The surface this binder covers on its target, a Knr4/Smi1-like domain-containing protein, is a patch of strands and loops. It is rich in aspartate and glutamate, with aromatic and other nonpolar side chains lying among the charges.

Target sequence: MVANIIDFKGPIDENSVTNFENEIGNSLPNDYRNFLIKYNGGYPDPDAFLFLNDEEDGSSVDRFLSLGCEKHHDLRNYFIDYKDRIPPKFLPIAHDPGGNLVLISLSNDNPGVFFWDHEFEADEGELPDMSNVHLISHTFTDFLSVLYKLEI

Starting minibinder, 90 residues: VAPGQRVRITITVILERDGERKRGLFRLPDEEARRIAALPDDAFRAALAEASRRVLREQLGIDREEPKTLRNPDPDRPPRDADVNALIIL

Nothing here is measured in a lab: both the structures and the outcomes are computed. Each step mutates the reference, meaning the best design so far. Target residues are always labelled as such, and all others are the binder's.

## Step 1: Positions 74, 77 and 82

If we make Asp74Asn/Arg77Asn/Ala82Glu, do we lose affinity?

Prediction: No, modelled affinity is about the same, and the reference stays. Glu82, on strand 4, gains a salt bridge to target Arg63 and a hydrogen bond to target His73, but sits near the like charges of target Asp62 and Glu70. In the loop, Asn74 loses the hydrogen bond to target His118, and residue 77 moves from target Gly99 to target Tyr78. Gains and losses may cancel.

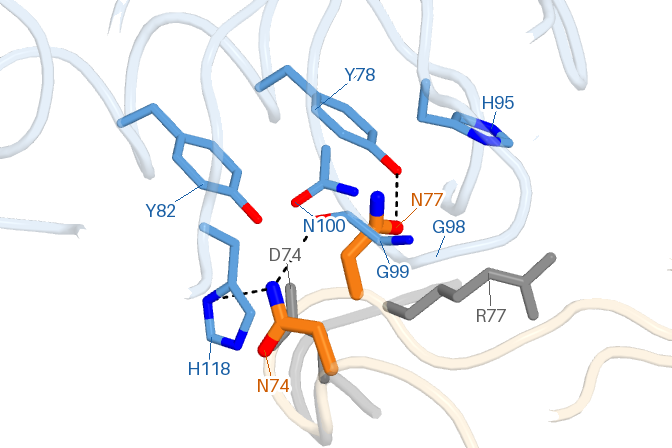
Arg77Asn and Asp74Asn, with old side chains gray, new ones orange, and target residues including Tyr78, Gly99 and His118 blue. These views use one predicted model apiece and draw its polar contacts as dashes; the text counts only contacts that most of the models share.

## Step 2: Position 24

Does Gly24Arg favour or disfavour binding?

Prediction: It favours binding in the model and is carried forward. Glycine offers no side chain on strand 2, whereas arginine rests against target Glu56, where its positive charge probably suits the acidic loop.

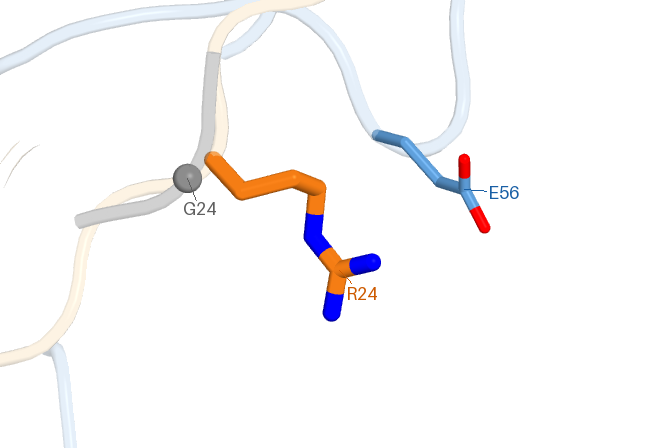
Gly24Arg beside target Glu56.

## Step 3: Position 78

Does Pro78Glu damage the interface?

Prediction: No, binding is expected to hold, and the reference is unchanged. Neither side chain makes a lasting target contact from this loop position.

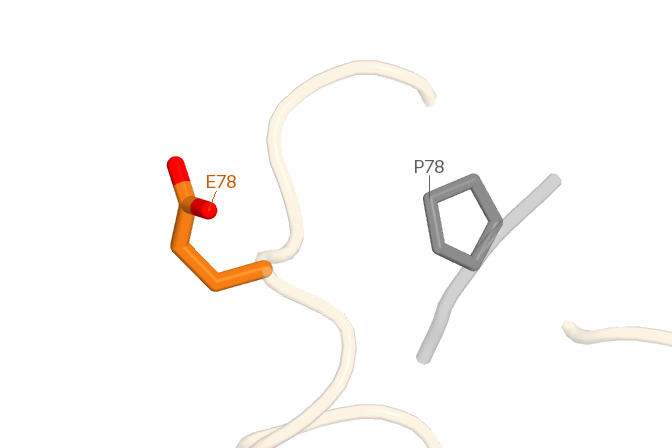
Pro78Glu in overlay, with no target residue close enough to draw.

## Step 4: Positions 6, 21 and 83

Would ordering Arg6Tyr/Arg21Ile/Asp83Arg give us a better binder?

Prediction: No, a worse one. Tyr6 still lies against target Tyr43 but loses arginine's salt bridge and hydrogen bond to target Asp62. Arg83 takes up both, apparently without compensating. Ile21 keeps the contact with target Phe120, while Arg24 leaves target Glu56.

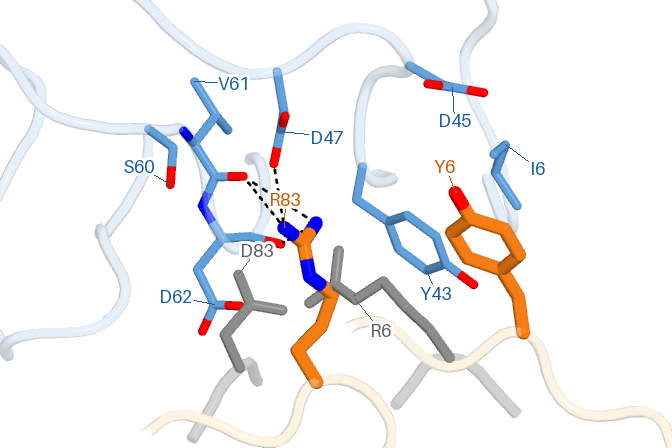
Asp83Arg and Arg6Tyr near target Ile6, Tyr43 and Asp62.

## Step 5: Positions 20, 59, 83 and 85

What is the effect of Glu20Lys/Gln59Asn/Asp83Asn/Asn85Glu?

Prediction: Favourable. Computed binding improves, and all four join the reference. Asn83 stays against target Pro97 while shedding a negative charge near target Asp47 and Asp62, which plausibly relieves repulsion, though the mutation is not tested alone. Lys20 makes no lasting contact, and Asn59 and Glu85 now only graze target Ile152 and Gly98, respectively.

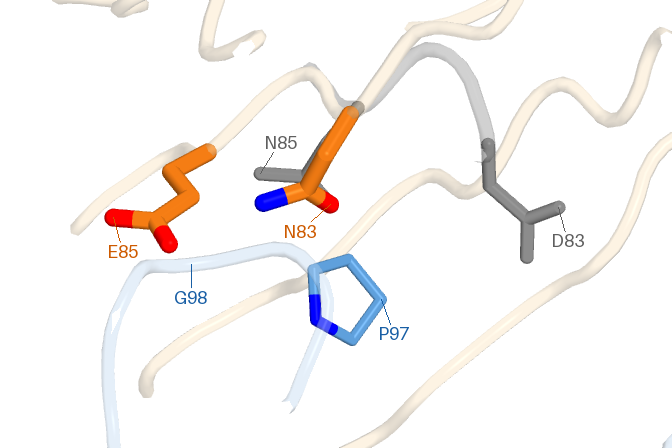
Asp83Asn and Asn85Glu in overlay near target Pro97 and Gly98.

## Step 6: Positions 26, 78 and 81

If we make Phe26Tyr/Pro78Glu/Asp81Asn, do we lose affinity?

Prediction: No, we gain predicted affinity and keep all three. Asn81 replaces a like charge beside target Asp62 with a hydrogen bond to it. Glu78, idle in step 3, now pairs with target Arg63, suggesting that its role depends on its neighbours. Tyr26 meets target Ile152 as phenylalanine does.

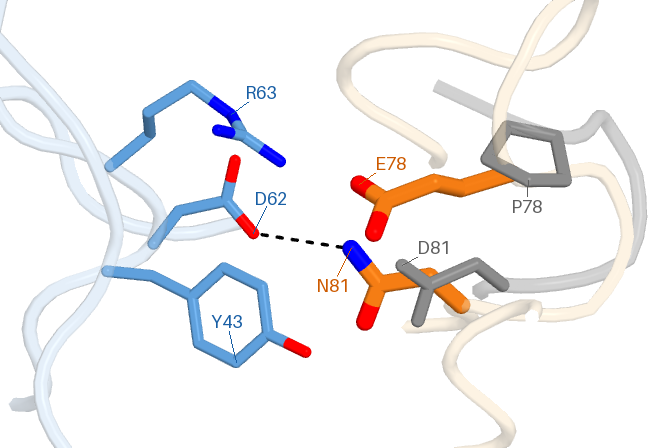
Pro78Glu and Asp81Asn near target Tyr43, Asp62 and Arg63.

## Step 7: Positions 6, 8 and 21

Does Arg6Tyr/Arg8Phe/Arg21Lys favour or disfavour binding?

Prediction: It strongly disfavours modelled binding. The variant cannot be placed reliably, so its contacts are unknown. In the reference, Arg6 pairs with target Asp62, Arg8 with target Asp47 and Asp62, and Arg21 with target Glu119. Trading two of those charges for aromatic rings probably removes important anchors.

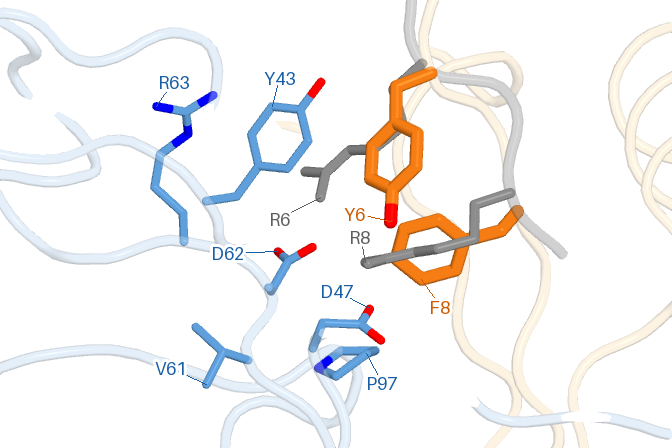
Arg6Tyr and Arg8Phe with target Tyr43, Asp47 and Asp62.

## Step 8: Positions 27, 77 and 85

Does Arg27Lys/Arg77Gln/Glu85Gln damage the interface?

Prediction: Yes, binding is expected to suffer badly. Although still positive, Lys27 loses the salt bridge to target Asp47 and only brushes target Leu150, so arginine's reach may matter. Gln77 exchanges salt bridges to target Asp7 and Glu70 for a hydrogen bond to the latter, and Gln85 remains peripheral. The bonds Glu78 and Asn81 gained in step 6 also disappear.

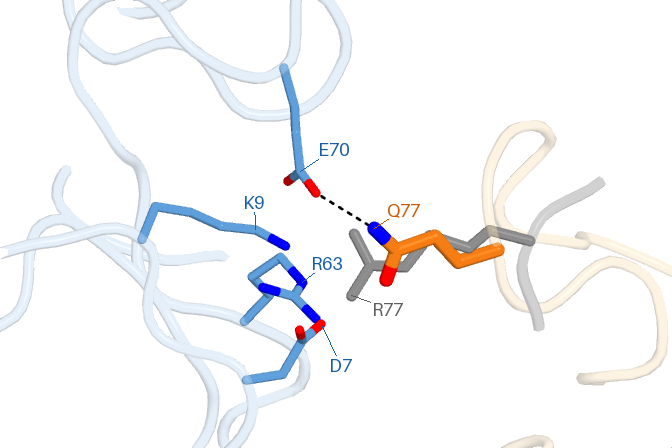
Arg77Gln near target Asp7, Lys9, Arg63 and Glu70.

## Step 9: Positions 22, 23, 25 and 74

Would ordering Lys22Ile/Arg23Ile/Leu25Phe/Asp74Arg give us a better binder?

Prediction: No, a far worse one, with no dependable model of the complex. Isoleucines cannot reproduce the salt bridges from Lys22 to target Glu56 and Arg23 to target Asp117. The fit of Leu25 against target Ser59, Ser60 and Leu150 may also suffer, as may the hydrogen bond from Asp74 to target His73.

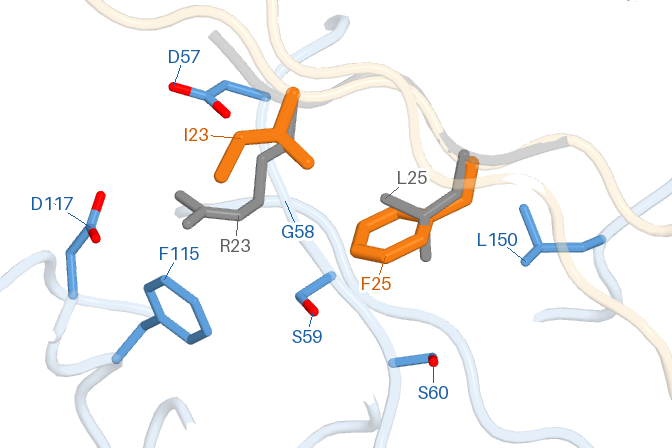
Arg23Ile and Leu25Phe in overlay with target Asp57, Phe115, Asp117 and Leu150.

## Step 10: Positions 8, 68 and 77

How does Arg8Lys/Lys68Leu/Arg77Gln affect binding?

Prediction: Favourably. Computed binding improves, making this the reference. Lys8, on strand 1, keeps the salt bridge to target Asp47 but drops the one to target Asp62. Residue 68 has no lasting contact either way. Gln77 gives up arginine's salt bridges but also escapes the like charges of target Lys9 and Arg63. The contacts do not clearly explain the gain.

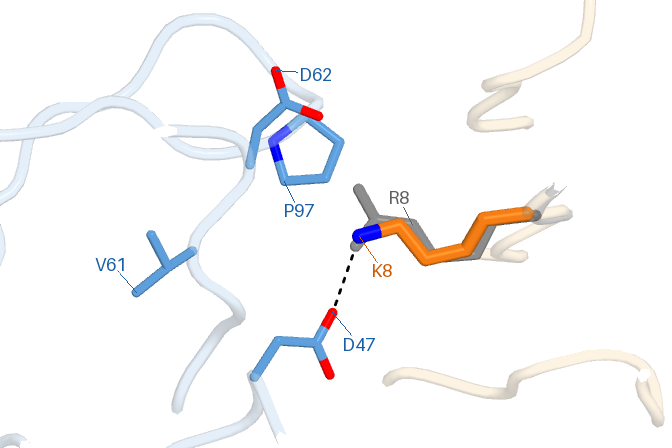
Arg8Lys near target Asp47 and Asp62.

## Step 11: Positions 19, 21, 24 and 25

If we make Gly19Lys/Arg21Leu/Arg24Met/Leu25Phe, do we lose affinity?

Prediction: Yes, modelled affinity falls sharply. The binder shifts, leaving residues 19, 21 and 24 without stable partners and Phe25 just grazing target Asp96. Losing the arginines' salt bridges to target Glu119 and Glu56 probably contributes, along with the loss of leucine's packing.

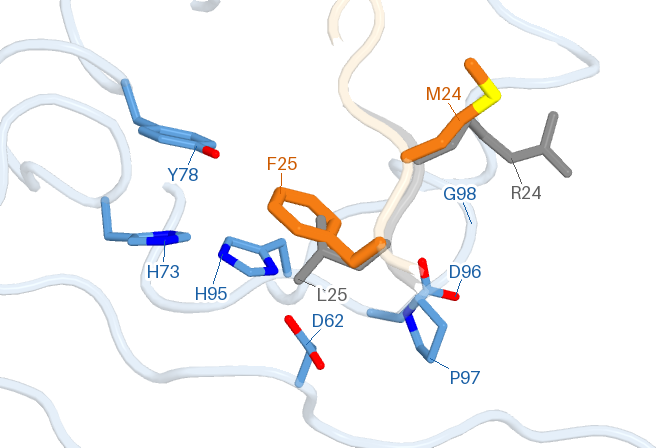
Leu25Phe and Arg24Met in overlay with target His95, Asp96 and Pro97.

## Step 12: Positions 8, 25 and 74

Does Lys8Arg/Leu25Pro/Asp74Ser favour or disfavour binding?

Prediction: It greatly disfavours computed binding. Pro25 touches the same target residues as leucine, but proline lacks a backbone NH and may strain the strand. The restored Arg8 bonds to target Asp62 as Arg6 lets go of it, and Ser74 loses the hydrogen bond to target His73.

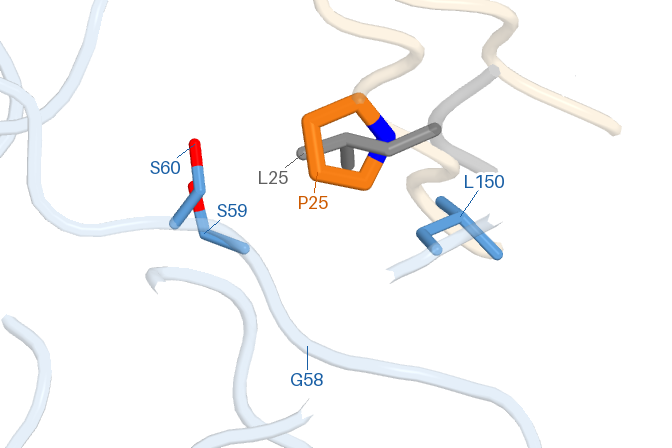
Leu25Pro beside target Ser59, Ser60 and Leu150.

## Step 13: Position 54

Does Arg54Ile damage the interface?

Prediction: Yes, binding is expected to suffer severely. Neither side chain engages the target from helix 2, so direct contacts offer no explanation. The effect may be indirect, since Arg6 leaves target Tyr43 and Asp62 for target Asp45.

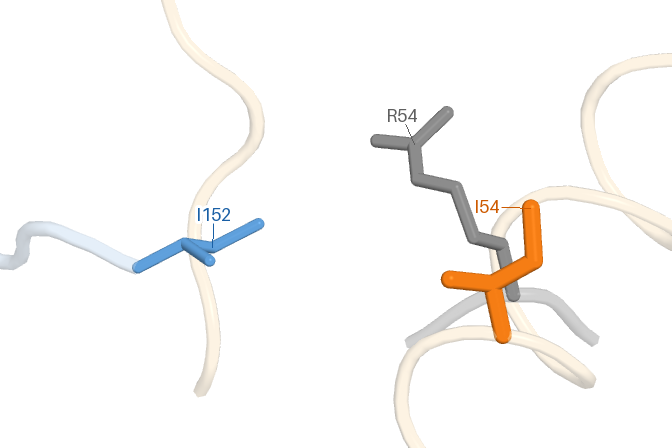
Arg54Ile with target Ile152.

## Step 14: Position 25

Would ordering Leu25Phe alone give us a better binder?

Prediction: No, a far worse one. The ring still meets target Ser59 and Leu150, adds target Ala48 and Gly58, and loses target Ser60. Arg6 again releases target Asp62. Phenylalanine's bulk may keep the binder from seating as it does with leucine, which could also contribute to steps 9 and 11.

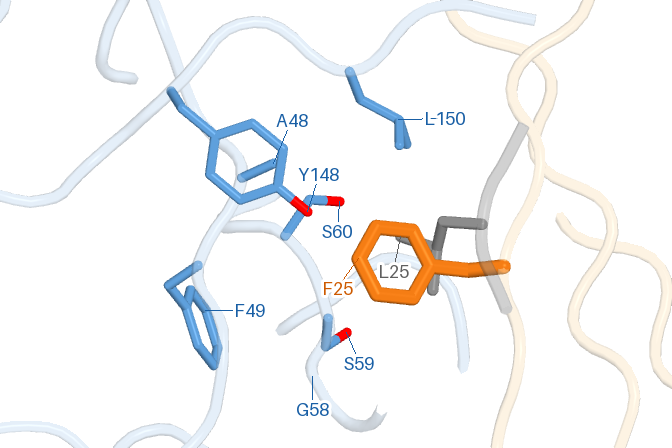
Leu25Phe among target Ala48, Gly58, Ser59, Ser60 and Leu150.

## Step 15: Positions 22, 23 and 83

What is the effect of Lys22Asn/Arg23His/Asn83Tyr?

Prediction: Very unfavourable for modelled binding. Asn22 and His23 both hydrogen-bond to target Asp57, but histidine loses arginine's packing with target Phe115 and salt bridge to target Asp117, probably because it is shorter and mostly neutral. Tyr83 adds contact with target Gly98, while Arg6 loses its bonds to target Asp62.

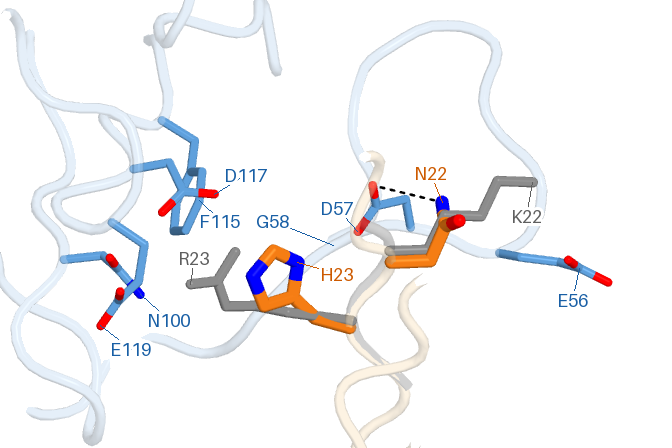
Arg23His and Lys22Asn near target Asp57, Phe115 and Asp117.

## Step 16: Positions 21, 22, 27 and 85

If we make Arg21Asn/Lys22Ile/Arg27Glu/Glu85Asn, do we lose affinity?

Prediction: Yes, predicted affinity falls. Glu27 puts a like charge where arginine pairs with target Asp47, Asn21 loses the salt bridge to target Glu119, and the binder shifts. New packing by Ile22 against target Glu56, and by Asn85 against target Pro97 and Gly98, seems too little to compensate.

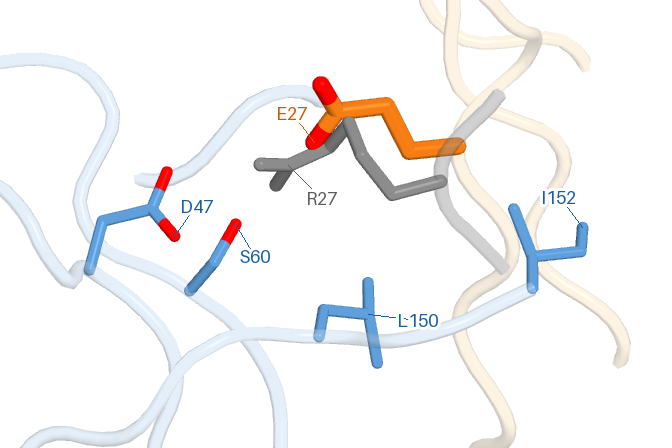
Arg27Glu near target Asp47 and Leu150.

## Step 17: Positions 26, 71, 73 and 78

Does Tyr26His/Arg71Pro/Pro73Ile/Glu78Arg favour or disfavour binding?

Prediction: It strongly disfavours binding in the model. None of the new residues holds a contact. Gone are the packing of Arg71 with target Gly98, that of Pro73 with target Asp62 and Pro97, and the salt bridge from Glu78 to target Arg63. Adding a proline to strand 3 and removing one from the next loop may reshape this segment.

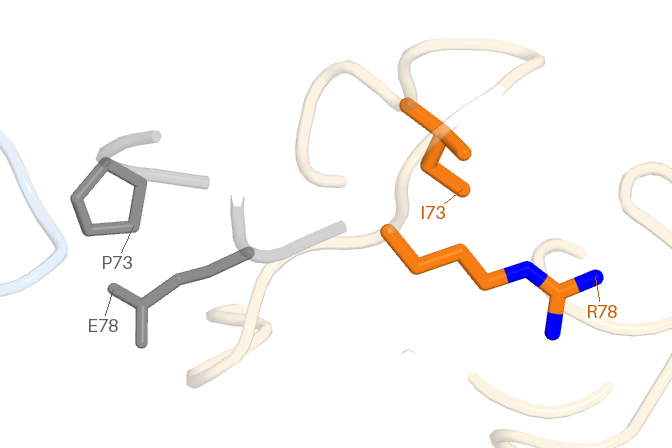
Pro73Ile and Glu78Arg in overlay, with no target residue close enough to draw.

## The resulting design

The best design comes from step 10 and is predicted to bind far better than the start. It combines the mutations of steps 2, 5, 6 and 10.

Final sequence: VAPGQRVKITITVILERDGKRKRRLYRLPDEEARRIAALPDDAFRAALAEASRRVLRENLGIDREEPLTLRNPDPDQEPRNANVEALIIL

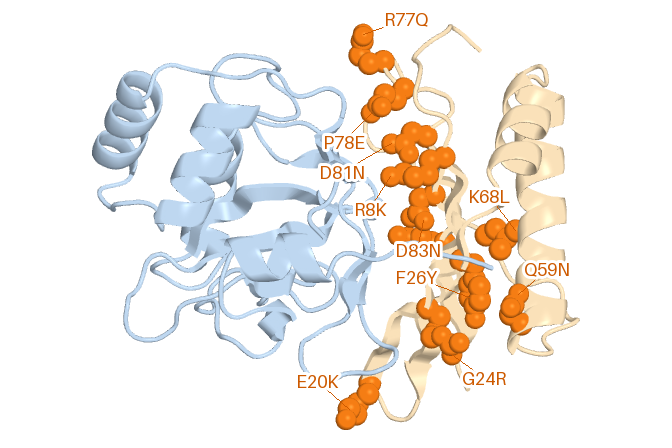
The final complex, with the target pale blue, the binder pale orange and side chains that differ from the start as orange spheres.

## What this target wants

The predictions favour positive side chains facing the target's acids. On strand 2, Arg21, Arg23, Arg24 and Arg27 pair with target Glu119, Asp117, Glu56 and Asp47, respectively, though only Arg24 is tested alone. Lys8 also meets target Asp47, and Arg6 holds target Tyr43 and Asp62. Position 25 does best with leucine, against target Ser59, Ser60 and Leu150.

Near target Asp62, the favoured designs carry neutral asparagines at 81 and 83 instead of aspartates, and place Glu78 where target Arg63 can balance it.

The predictions argue against phenylalanine at 25 and against combinations that put proline there or replace Arg6 or the strand 2 arginines. They also disfavour Arg54Ile, a reminder that a residue without target contacts is not necessarily free to change.